Q: The target is a bacterial NAD-dependent protein deacylase, possibly one domain of the full protein: MAGGPIVILTGAGISRESGLETFRDKDGLWSRVSIDEVATPEAFARDSERVHAFYNARRRQLLNPEVQPNAAHRALAELERGYPGDVLLVTQNIDDLHERGGSVAPQHMHGELLKARCTCCGRTTPWRDDLATTTRCPACDHSGGMRPHVVWFGEIPLSMERIQQALICCELFISIGTSGQVYPAAGFVAEARAAGARTVELNLERSVGPGLFDQQVEGSASEIVPAFVASLLTVTNTQ
The first template is a nanobody (VHH), with both chains numbered sequentially: QVQLQESGGGLVQAGGSLRLSCAASGNTSDLYNMGWYRQAPGKEREFVAAINREGISGYADSVKGRFTISRDNAKNTVYLQMNSLKPEDTAVYYCASRRHGYWGQGTQVTVSS

Predicted structure:
């Protein structure tokens, strides 16, 4: 098939080599901070100051100049430019490293740390500063309703209809740097496989599971993702 | 074994419409995702549209807004309504179940200017 549709799912593992502390690392943030304290709508209602402090710290970390896209981010952007068919990049990540690596419109199913959303008017706006409980919405001027534009546990991920449509059409599904344990994303490989897609996992350690992936490649994202992309573009372009 | 048979192709003027049908017969219980593909002279076969058993559909960018895929599970039939046809839509159109490797014989669509 010339240029059959591709769906790519990325998780925190693609950003590990970019200098970001991930939540899934053994010594990472979740070993020190409970999800129920910072990553649910109930936590925000109970103590919005604590939740803002947590995400403000994460935003400042992301904006540290030493945090940069790595070769895996850049390789996916190269795939988007060089592949003759449709590519949908779906990310569980709330960082902007795909965009900074050259991807044009990654689908952030869990939202974006560098955006804020007003709970009063619903307006989403780029945001690089701290949020506080006194922050006013730049669109509607409401005070106290600004939150990080991220999808918390218990909330519905963004753009699921678009993602489902892409999955049933895809001829190749690539999962990069994800544990395979967080739904709904953990179910995407099964949906792609039911549609007849070839399924590939690129991860530091291969996921434990019943063999839903036709191919699994272990290694650092910055090494294995560029190699896979180069191989894919060579096969497609030798037509 | 499953047999797929396309029908509804033909010659049509630019701006016109055609409706393709794909009838499936045989052991059809596992036909979950069905799709339409096309191959123009001298080109590789390319994806057009797909639909799953639940009715969720998706399209290649080149046909979005002009083509509609649908299915009737009771009749084991998948349809492609093609509107606002252009000369570049000229191709042989194939119905397929990619998961199982079943392909129809194809139906010719020719769009004249």
């Amino acid at each position: 098939m010339a240029g059959g549709p591709i769906v790519i799912l990325t998780g925190a593992g693609i950003s590990r080599e970019s200098g970001l502390e991930t939540f899934r690392d053994k010594d990472g943030l979740w070993s020190r901070v409970s999800i129920d304290e910072v990553a649910t709508p109930e936590a925000f209602a109970r103590d919005s100051e604590r939740v803002h402090a947590f995400y403000n710290a994460r935003r400042r970390q992301l904006l540290n100049p030493e945090v940069q896209p790595n070769a895996a981010h850049r390789a996916l952007a190269e795939l988007e430019r060089g592949y003759p068919g449709d590519v949908l990049l779906v990310t569980q990540n709330i960082d902007d490293l795909h965009e900074r690596g050259g991807s044009v419109a990654p689908q952030h199913m869990h939202g974006e740390l560098l955006k804020a959303r007003c709970t009063c008017c619903g307006r989403t706006t780029p945001w690089r500063d701290d949020l506080a409980t006194t922050t006013r919405c730049p669109a509607c001027d409401h005070s106290g309703g600004m939150r990080p534009h991220v999808v918390w546990f218990g909330e519905i991920p963004l753009s699921m209809e678009r993602i489902q449509q892409a999955l049933i059409c895809c001829e190749l599904f690539i999962s990069i740097g994800t544990s395979g344990q967080v739904y709904p994303a953990a179910g995407f490989v099964a949906e792609a496989r039911a549609a007849g897609a070839r399924t590939v996992e690129l991860n530091l350690e291969r996921s434990v599971g019943p063999g839903l992936f036709d191919q699994q490649v272990e290694g650092s994202a910055s090494e294995i993702v560029p190699a896979f992309v180069a191989s894919l573009l060579t096969v497609t372009n030798t037509q | 074994q499953v047999q797929l048979q396309e029908s509804g192709g033909g010659l049509v003027q630019a701006g016109g419409s055609l409706r393709l049908s794909c009838a499936a017969s045989g052991n059809t219980s596992d036909l979950y995702n069905m799709g339409w593909y096309r191959q123009a002279p001298g080109k590789e076969r390319e994806f057009v549209a797909a639909i799953n058993r639940e009715g969720i559909s998706g399209y290649a960018d080149s046909v979005k807004g002009r083509f509609t895929i649908s299915r009737d599970n009771a009749k084991n039939t998948v349809y492609l309504q093609m509107n606002s046809l252009k000369p570049e839509d000229t191709a042989v159109y194939y119905c397929a179940s990619r998961r199982h490797g079943y392909w129809g014989q194809g139906t010719q669509v020719t769009v004249s200017s």
Where does the nanobody sit on the target?

A: It covers a patch built from the target's first few residues, the stretch around Ile168 to Glu171, and the stretch around Ala194 to Gly196. Much of this surface is greasy, with exposed backbone and one acidic residue, Glu171. In the nanobody, Asn33 (CDR1) hydrogen-bonds to the backbone of target Ile168, and Arg98 (CDR3) does the same with target Cys170, Ala195 and Gly196. Framework residues Tyr37, Glu44, Arg45 and Phe47 lie against the target's Met1, Ala2, Pro5 and Cys169. All of this, poses and binding outcomes alike, is computed; none of it has been measured.

Q: The first design carries N52Y. What does Asn52 do in the template, and what follows?

A: Asn52 is in CDR2 and only grazes target Ile168. The mutation is predicted to be severely damaging, so the template stays as it is. The model finds no trustworthy placement for Tyr52, so its contacts can't be read. A likely reason is size: a large aromatic ring replaces a small polar side chain.

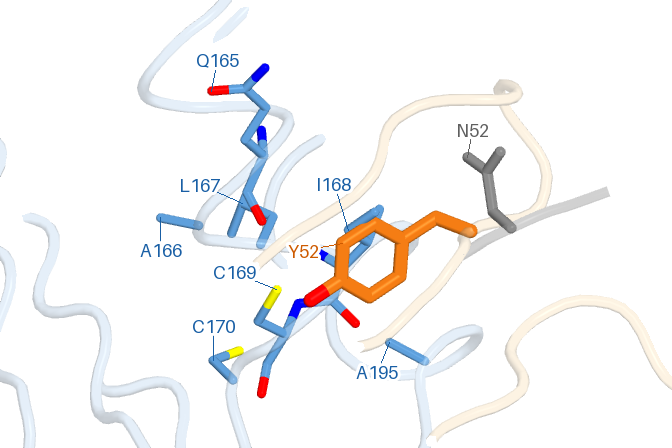
N52Y, with the old side chain in gray, the new one in orange and target residues, including Ile168 and Cys169, in blue, the variant being laid onto the earlier pose. In every panel, a dashed line is a polar contact in that particular model; the text follows the consensus of the predictions, so the two can differ.

Q: The next design pairs S57Y in CDR2 with R99K in CDR3. What are the old residues touching?

A: Ser57 brushes target Gln165 and Ile168, while Arg99 lies against target Ala194. The pair is predicted to bind more tightly, and both mutations enter the template. Tyr57 makes the same light contacts as the serine did, and Lys99 reaches Gly196 as well as Ala194. These small changes don't clearly explain the gain, and nothing here says which mutation earns it.

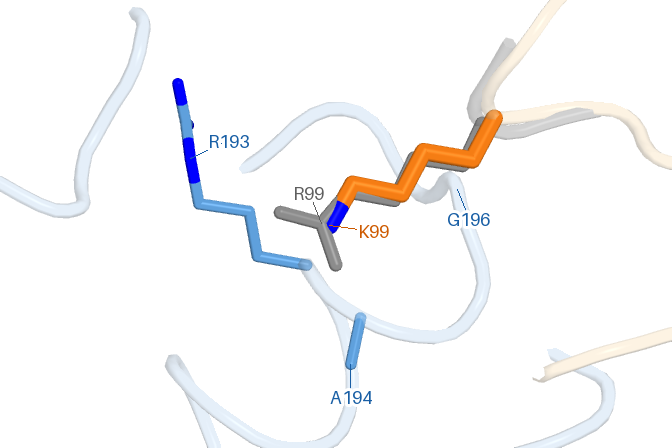
R99K beside target residues Arg193, Ala194 and Gly196.

Q: Now Y59A, at the far end of CDR2. What does Tyr59 contribute?

A: Very little directly: it makes marginal contact with target Cys169. Cutting it back to alanine is computed to be favorable, and Ala59 joins the template. Ala59 itself touches no more than the tyrosine did, but its neighbors do: Asn52 now rests on target Ile168, and the backbone of Tyr57 hydrogen-bonds to target Gln165. Perhaps removing the bulky ring lets CDR2 settle closer.

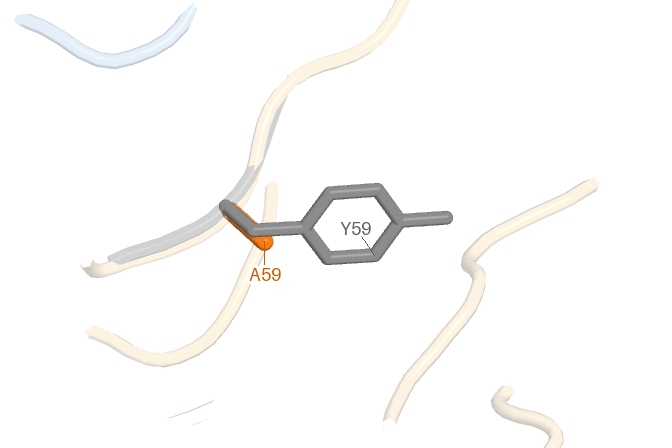
Y59A, where no target residue is close enough to be drawn.

Q: The next design is Y57R. What does it replace?

A: It replaces a tyrosine whose backbone hydrogen-bonds to target Gln165. By the score the design is on a par with the template, which is kept. Arg57 loses that hydrogen bond and merely skims Gln165 and Ile168, but the nanobody's Ile56 now leans on Gln165, which may make up for the loss.

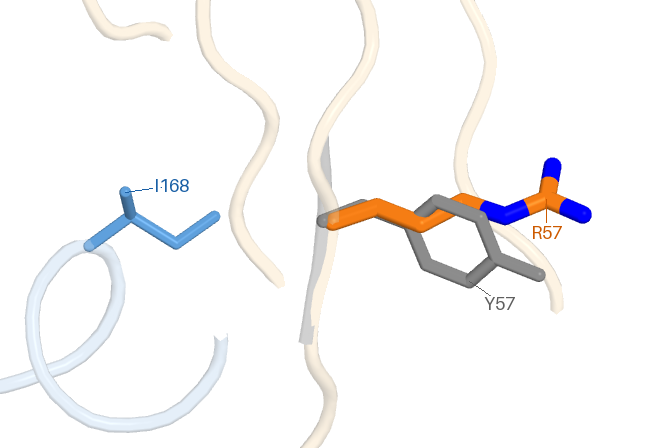
Y57R beside target residue Ile168.

Q: And Y57T, at the same position and from the same template?

A: The same backbone hydrogen bond to target Gln165 is at stake. This design is inferior by the score, and Tyr57 stays. Thr57 also loses the hydrogen bond and keeps only faint contact with Gln165 and Ile168. Unlike with arginine, no new contact appears elsewhere, which may be why threonine fares worse.

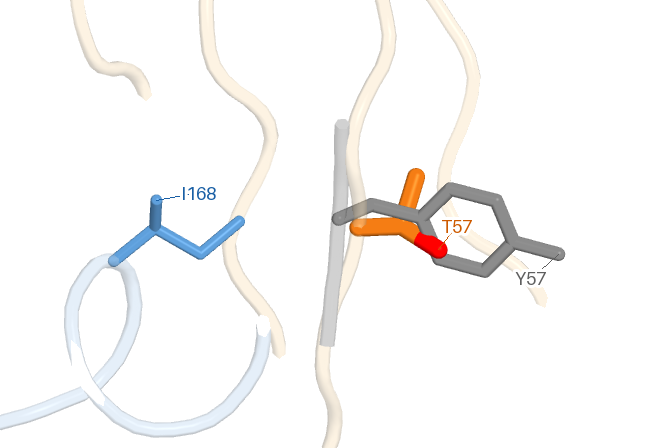
Y57T beside target residue Ile168.

Q: One residue along is Gly58. What happens with G58L?

A: Gly58 has no side chain and sits lightly near target Gln165 and Cys169. The leucine design is predicted to bind far more weakly, so the glycine remains. No reliable pose comes out for Leu58. The plausible cause is bulk, placed where the template has none.

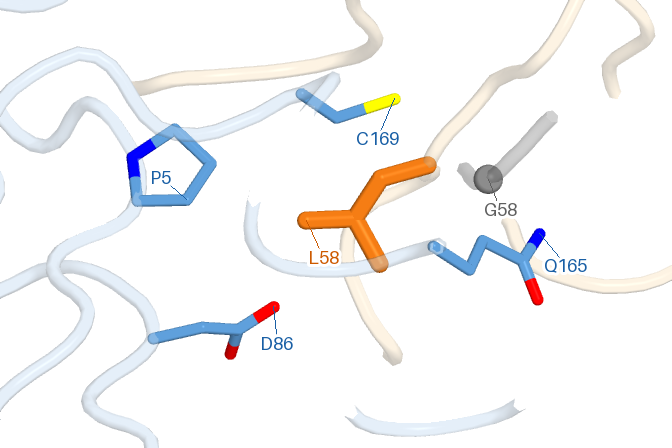
G58L near target residues Pro5, Asp86, Gln165 and Cys169.

Q: What about Y57W and G58D together?

A: They alter both the residue whose backbone bonds to target Gln165 and the glycine beside it. The double mutant is computed to be highly unfavorable, and the template is unchanged. Neither new residue is placed with confidence, so the contacts offer no explanation, and the blame can't be divided between tryptophan and aspartate.

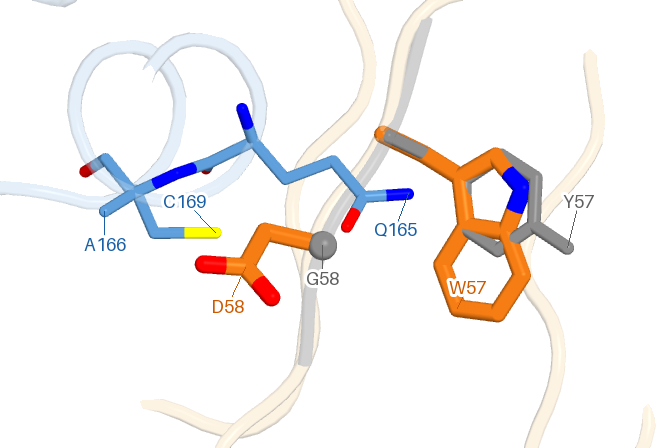
Y57W and G58D near target residues Gln165, Ala166 and Cys169, with the variant laid onto the earlier pose.

Q: Moving to CDR1, the next design is Y32F. What does Tyr32 touch?

A: Its ring lies against target Ala194. Removing the hydroxyl is predicted to be tolerated, with almost no change in binding, and the tyrosine is retained. Phe32 has no lasting contact with the target, and Arg98 drops its hydrogen bond to the backbone of Gly196. Since the score hardly moves, neither contact looks decisive on its own.

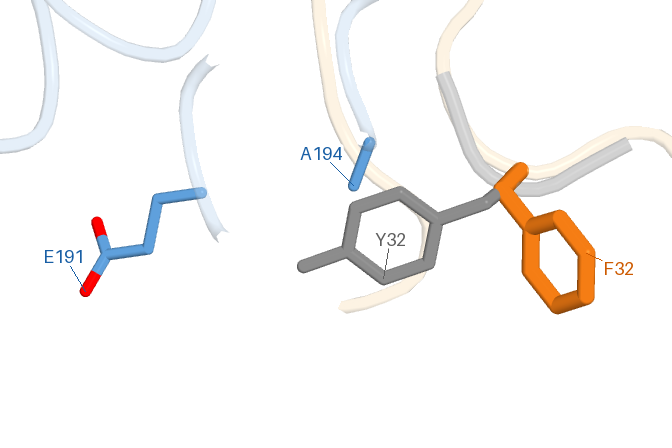
Y32F near target residues Glu191 and Ala194.

Q: Then Y32R comes together with G58Y. How does that pair do?

A: It takes away the ring resting on target Ala194 and fills the glycine position near target Gln165 and Cys169. The prediction is much weaker binding, and the template is kept. Neither Arg32 nor Tyr58 has a dependable pose. Bulk at position 58 is a reasonable suspect, given the leucine result, but the arginine may share the fault.

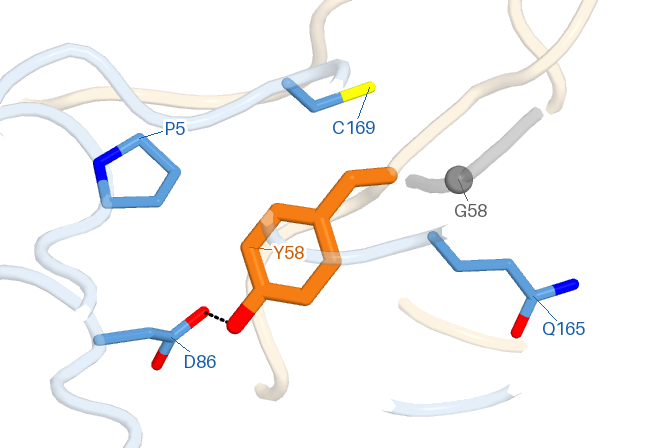
G58Y near target residues Pro5, Asp86, Gln165 and Cys169.

Q: Next is I56V, a small trim in CDR2. What is Ile56 doing?

A: It makes greasy contact with target Gln164 and Ile168. The valine design scores level with the template, which stays. Val56 holds both contacts and adds Gln165, while Arg98 again loses its hydrogen bond to Gly196. The two side chains are similar in size and equally nonpolar, which probably explains the small effect.

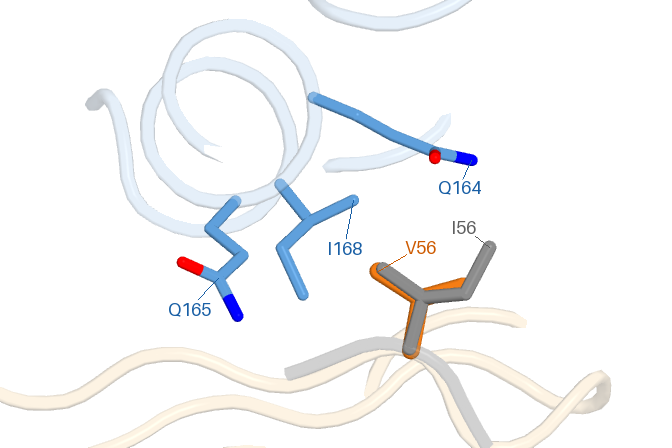
I56V beside target residues Gln164, Gln165 and Ile168.

Q: N33I changes a polar CDR1 residue. What is at stake there?

A: The side chain of Asn33 hydrogen-bonds to the backbone of target Ile168 and also rests on Ala195. Isoleucine is predicted to be damaging here, so asparagine is kept. Ile33 nestles against both target residues but can't form the hydrogen bond. Arg98 loses its bond to Gly196 too, yet that also happens in the Y32F and I56V designs at little cost, so the loss of asparagine's own bond is the likelier reason.

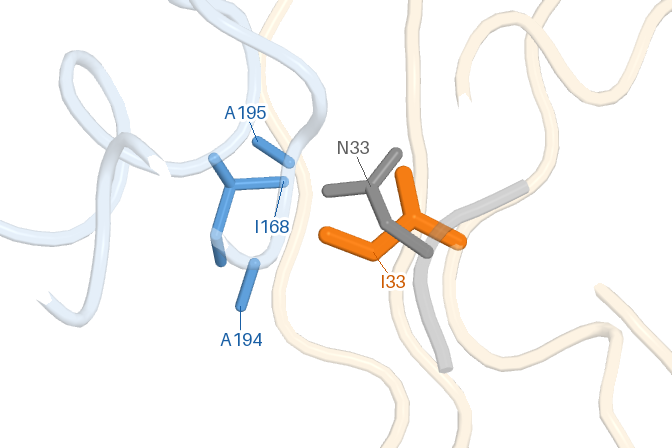
N33I beside target residues Ile168, Ala194 and Ala195.

Q: Back at position 57, what about Y57L?

A: Again the template offers a tyrosine bonded through its backbone to target Gln165. The leucine design is far inferior by the score, and Tyr57 remains. With no credible pose for Leu57, the contacts give no direct answer. Leucine is purely nonpolar, which may suit this spot near Gln165 poorly.

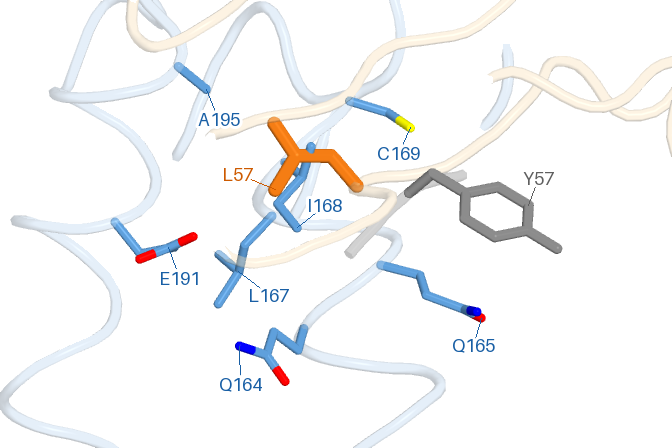
Y57L near target residues Gln164, Gln165 and Ile168, with the variant laid onto the earlier pose.

Q: The next design joins Y57S to H100R. Does His100 touch the target?

A: Not steadily, so the visible stake is Tyr57's backbone hydrogen bond to target Gln165. The pair is predicted to bind about as well as the template, which is left alone. Ser57 only brushes Gln165 and Ile168, and Arg100 makes no steady contact either. Lys99, however, gains a hydrogen bond to the backbone of target Arg193, which may offset the loss.

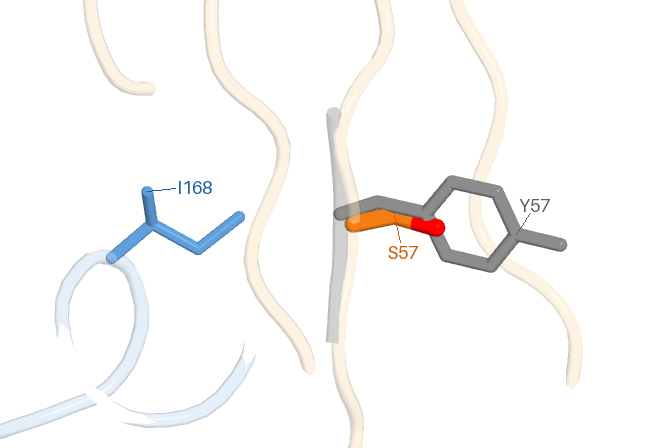
Y57S beside target residue Ile168.

Q: Now I56F with A59Y. What do these replace?

A: They replace an isoleucine resting on target Gln164 and Ile168, and a small alanine that just reaches Cys169. The double mutant is computed to be very unfavorable, and the template holds. The model can't place either aromatic ring with confidence. Crowding is a fair guess, since A59Y restores the bulk that Y59A removed, but the two effects can't be separated.

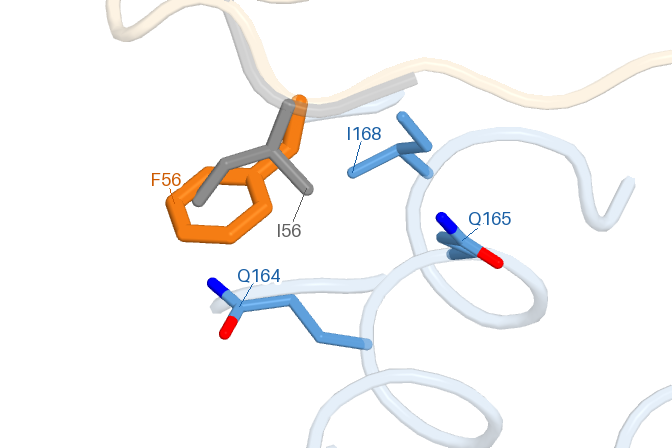
I56F near target residues Gln164, Gln165 and Ile168.

Q: K99G strips a CDR3 side chain entirely. What does Lys99 touch?

A: It lies along target Ala194 and Gly196. Losing it is predicted to be advantageous, and Gly99 enters the template. Gly99 keeps only a trace of contact with Gly196, but its neighbors rearrange: Tyr37 now hydrogen-bonds to target Glu171, and Arg98 gains a hydrogen bond to the backbone of Ile168. In exchange, Arg98 gives up its bond to Gly196, and Tyr57 its backbone bond to Gln165. Perhaps the missing side chain gives Tyr37 and Arg98 room for better contacts.

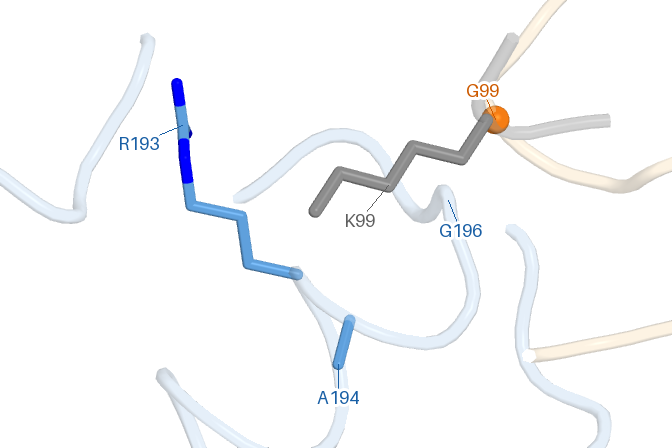
K99G near target residues Arg193, Ala194 and Gly196.

Q: A59I puts a larger greasy residue at position 59. What follows?

A: Ala59 hardly meets target Cys169, and Ile59 does no better. The design is predicted to bind more weakly, so alanine stays. Glu44 gains a hydrogen bond to the backbone of target Ala2, but Tyr32 leaves Ala194 and Arg98 loses its salt bridge with Glu171. Losing that pairing of opposite charges is a probable cause.

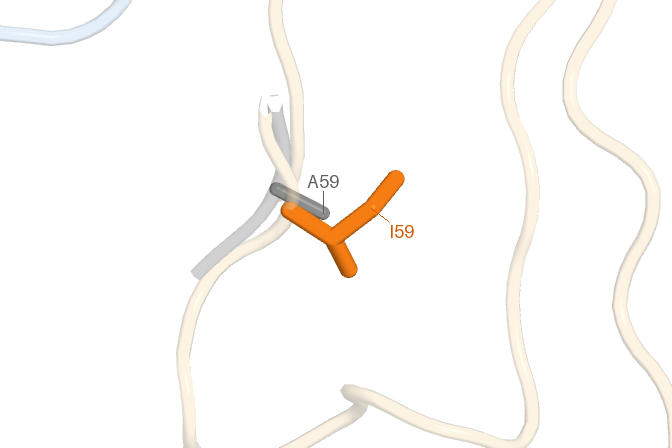
A59I, where no target residue is close enough to be drawn.

Q: The last design combines Y57F with R98Y. What does Arg98 hold together?

A: A great deal. It hydrogen-bonds to the backbone of target Ile168, Cys169, Cys170 and Ala195, and forms a salt bridge with Glu171. Tyr57 merely brushes Gln165. The pair is predicted to bind far more weakly, and the template survives. Neither new residue has a reliable pose. Tyrosine carries no positive charge to pair with Glu171, which probably matters, though Y57F may contribute.

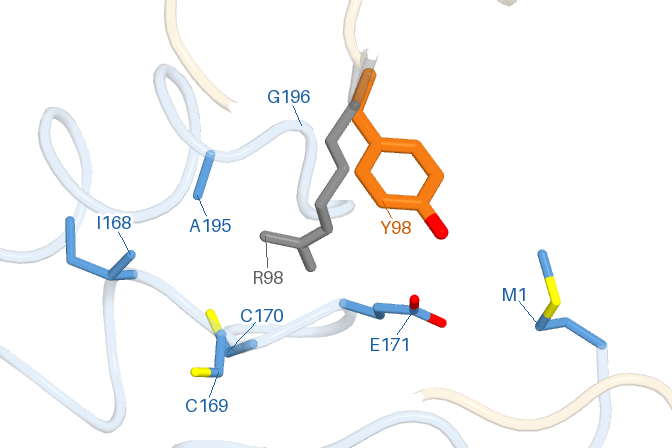
R98Y near target residues Ile168, Cys170, Glu171 and Ala195, with the variant laid onto the earlier pose.

Q: Which design is best overall, and how does it differ from the first?

A: The best is the template that gained K99G. It carries S57Y, Y59A and R99G relative to the start, and is predicted to bind far more tightly: QVQLQESGGGLVQAGGSLRLSCAASGNTSDLYNMGWYRQAPGKEREFVAAINREGIYGAADSVKGRFTISRDNAKNTVYLQMNSLKPEDTAVYYCASRGHGYWGQGTQVTVSS

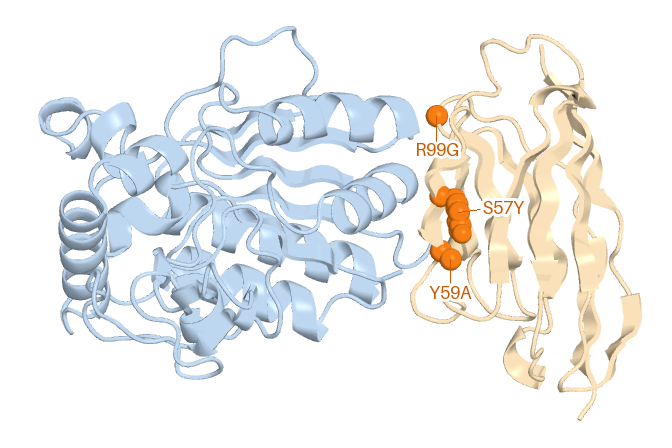
The whole final complex, with the target in pale blue, the nanobody in pale orange and the side chains that differ from the start as orange spheres.

Q: What, then, does this target want from a binder?

A: The predictions favor an arginine at position 98, whose charge pairs with target Glu171 while its side chain bonds to exposed backbone; its only replacement was tested alongside another mutation. They favor a side chain at 33 that can hydrogen-bond to the backbone of Ile168, as asparagine does and isoleucine can't. Position 56 wants a medium-sized greasy residue, isoleucine or valine, against Gln164 and Ile168.

Elsewhere, small is better. Position 59 favors alanine over isoleucine or tyrosine, 58 favors glycine over leucine, and 99 favors glycine over lysine. Tyrosine at 52 is best avoided. Position 57 is less clear: tyrosine is kept, arginine matches it, serine does so alongside H100R, and threonine and especially leucine do worse. Tyr37, Glu44, Arg45 and Phe47 line the contact with the target's first residues and Cys169, but no mutation tests them. Nor is Asp61 tested, though it sits near target Asp86, which has the same charge.

The broader lesson is that a residue can matter through its neighbors: both Y59A and K99G remove side chains, and the predicted gains come with new contacts made by other residues.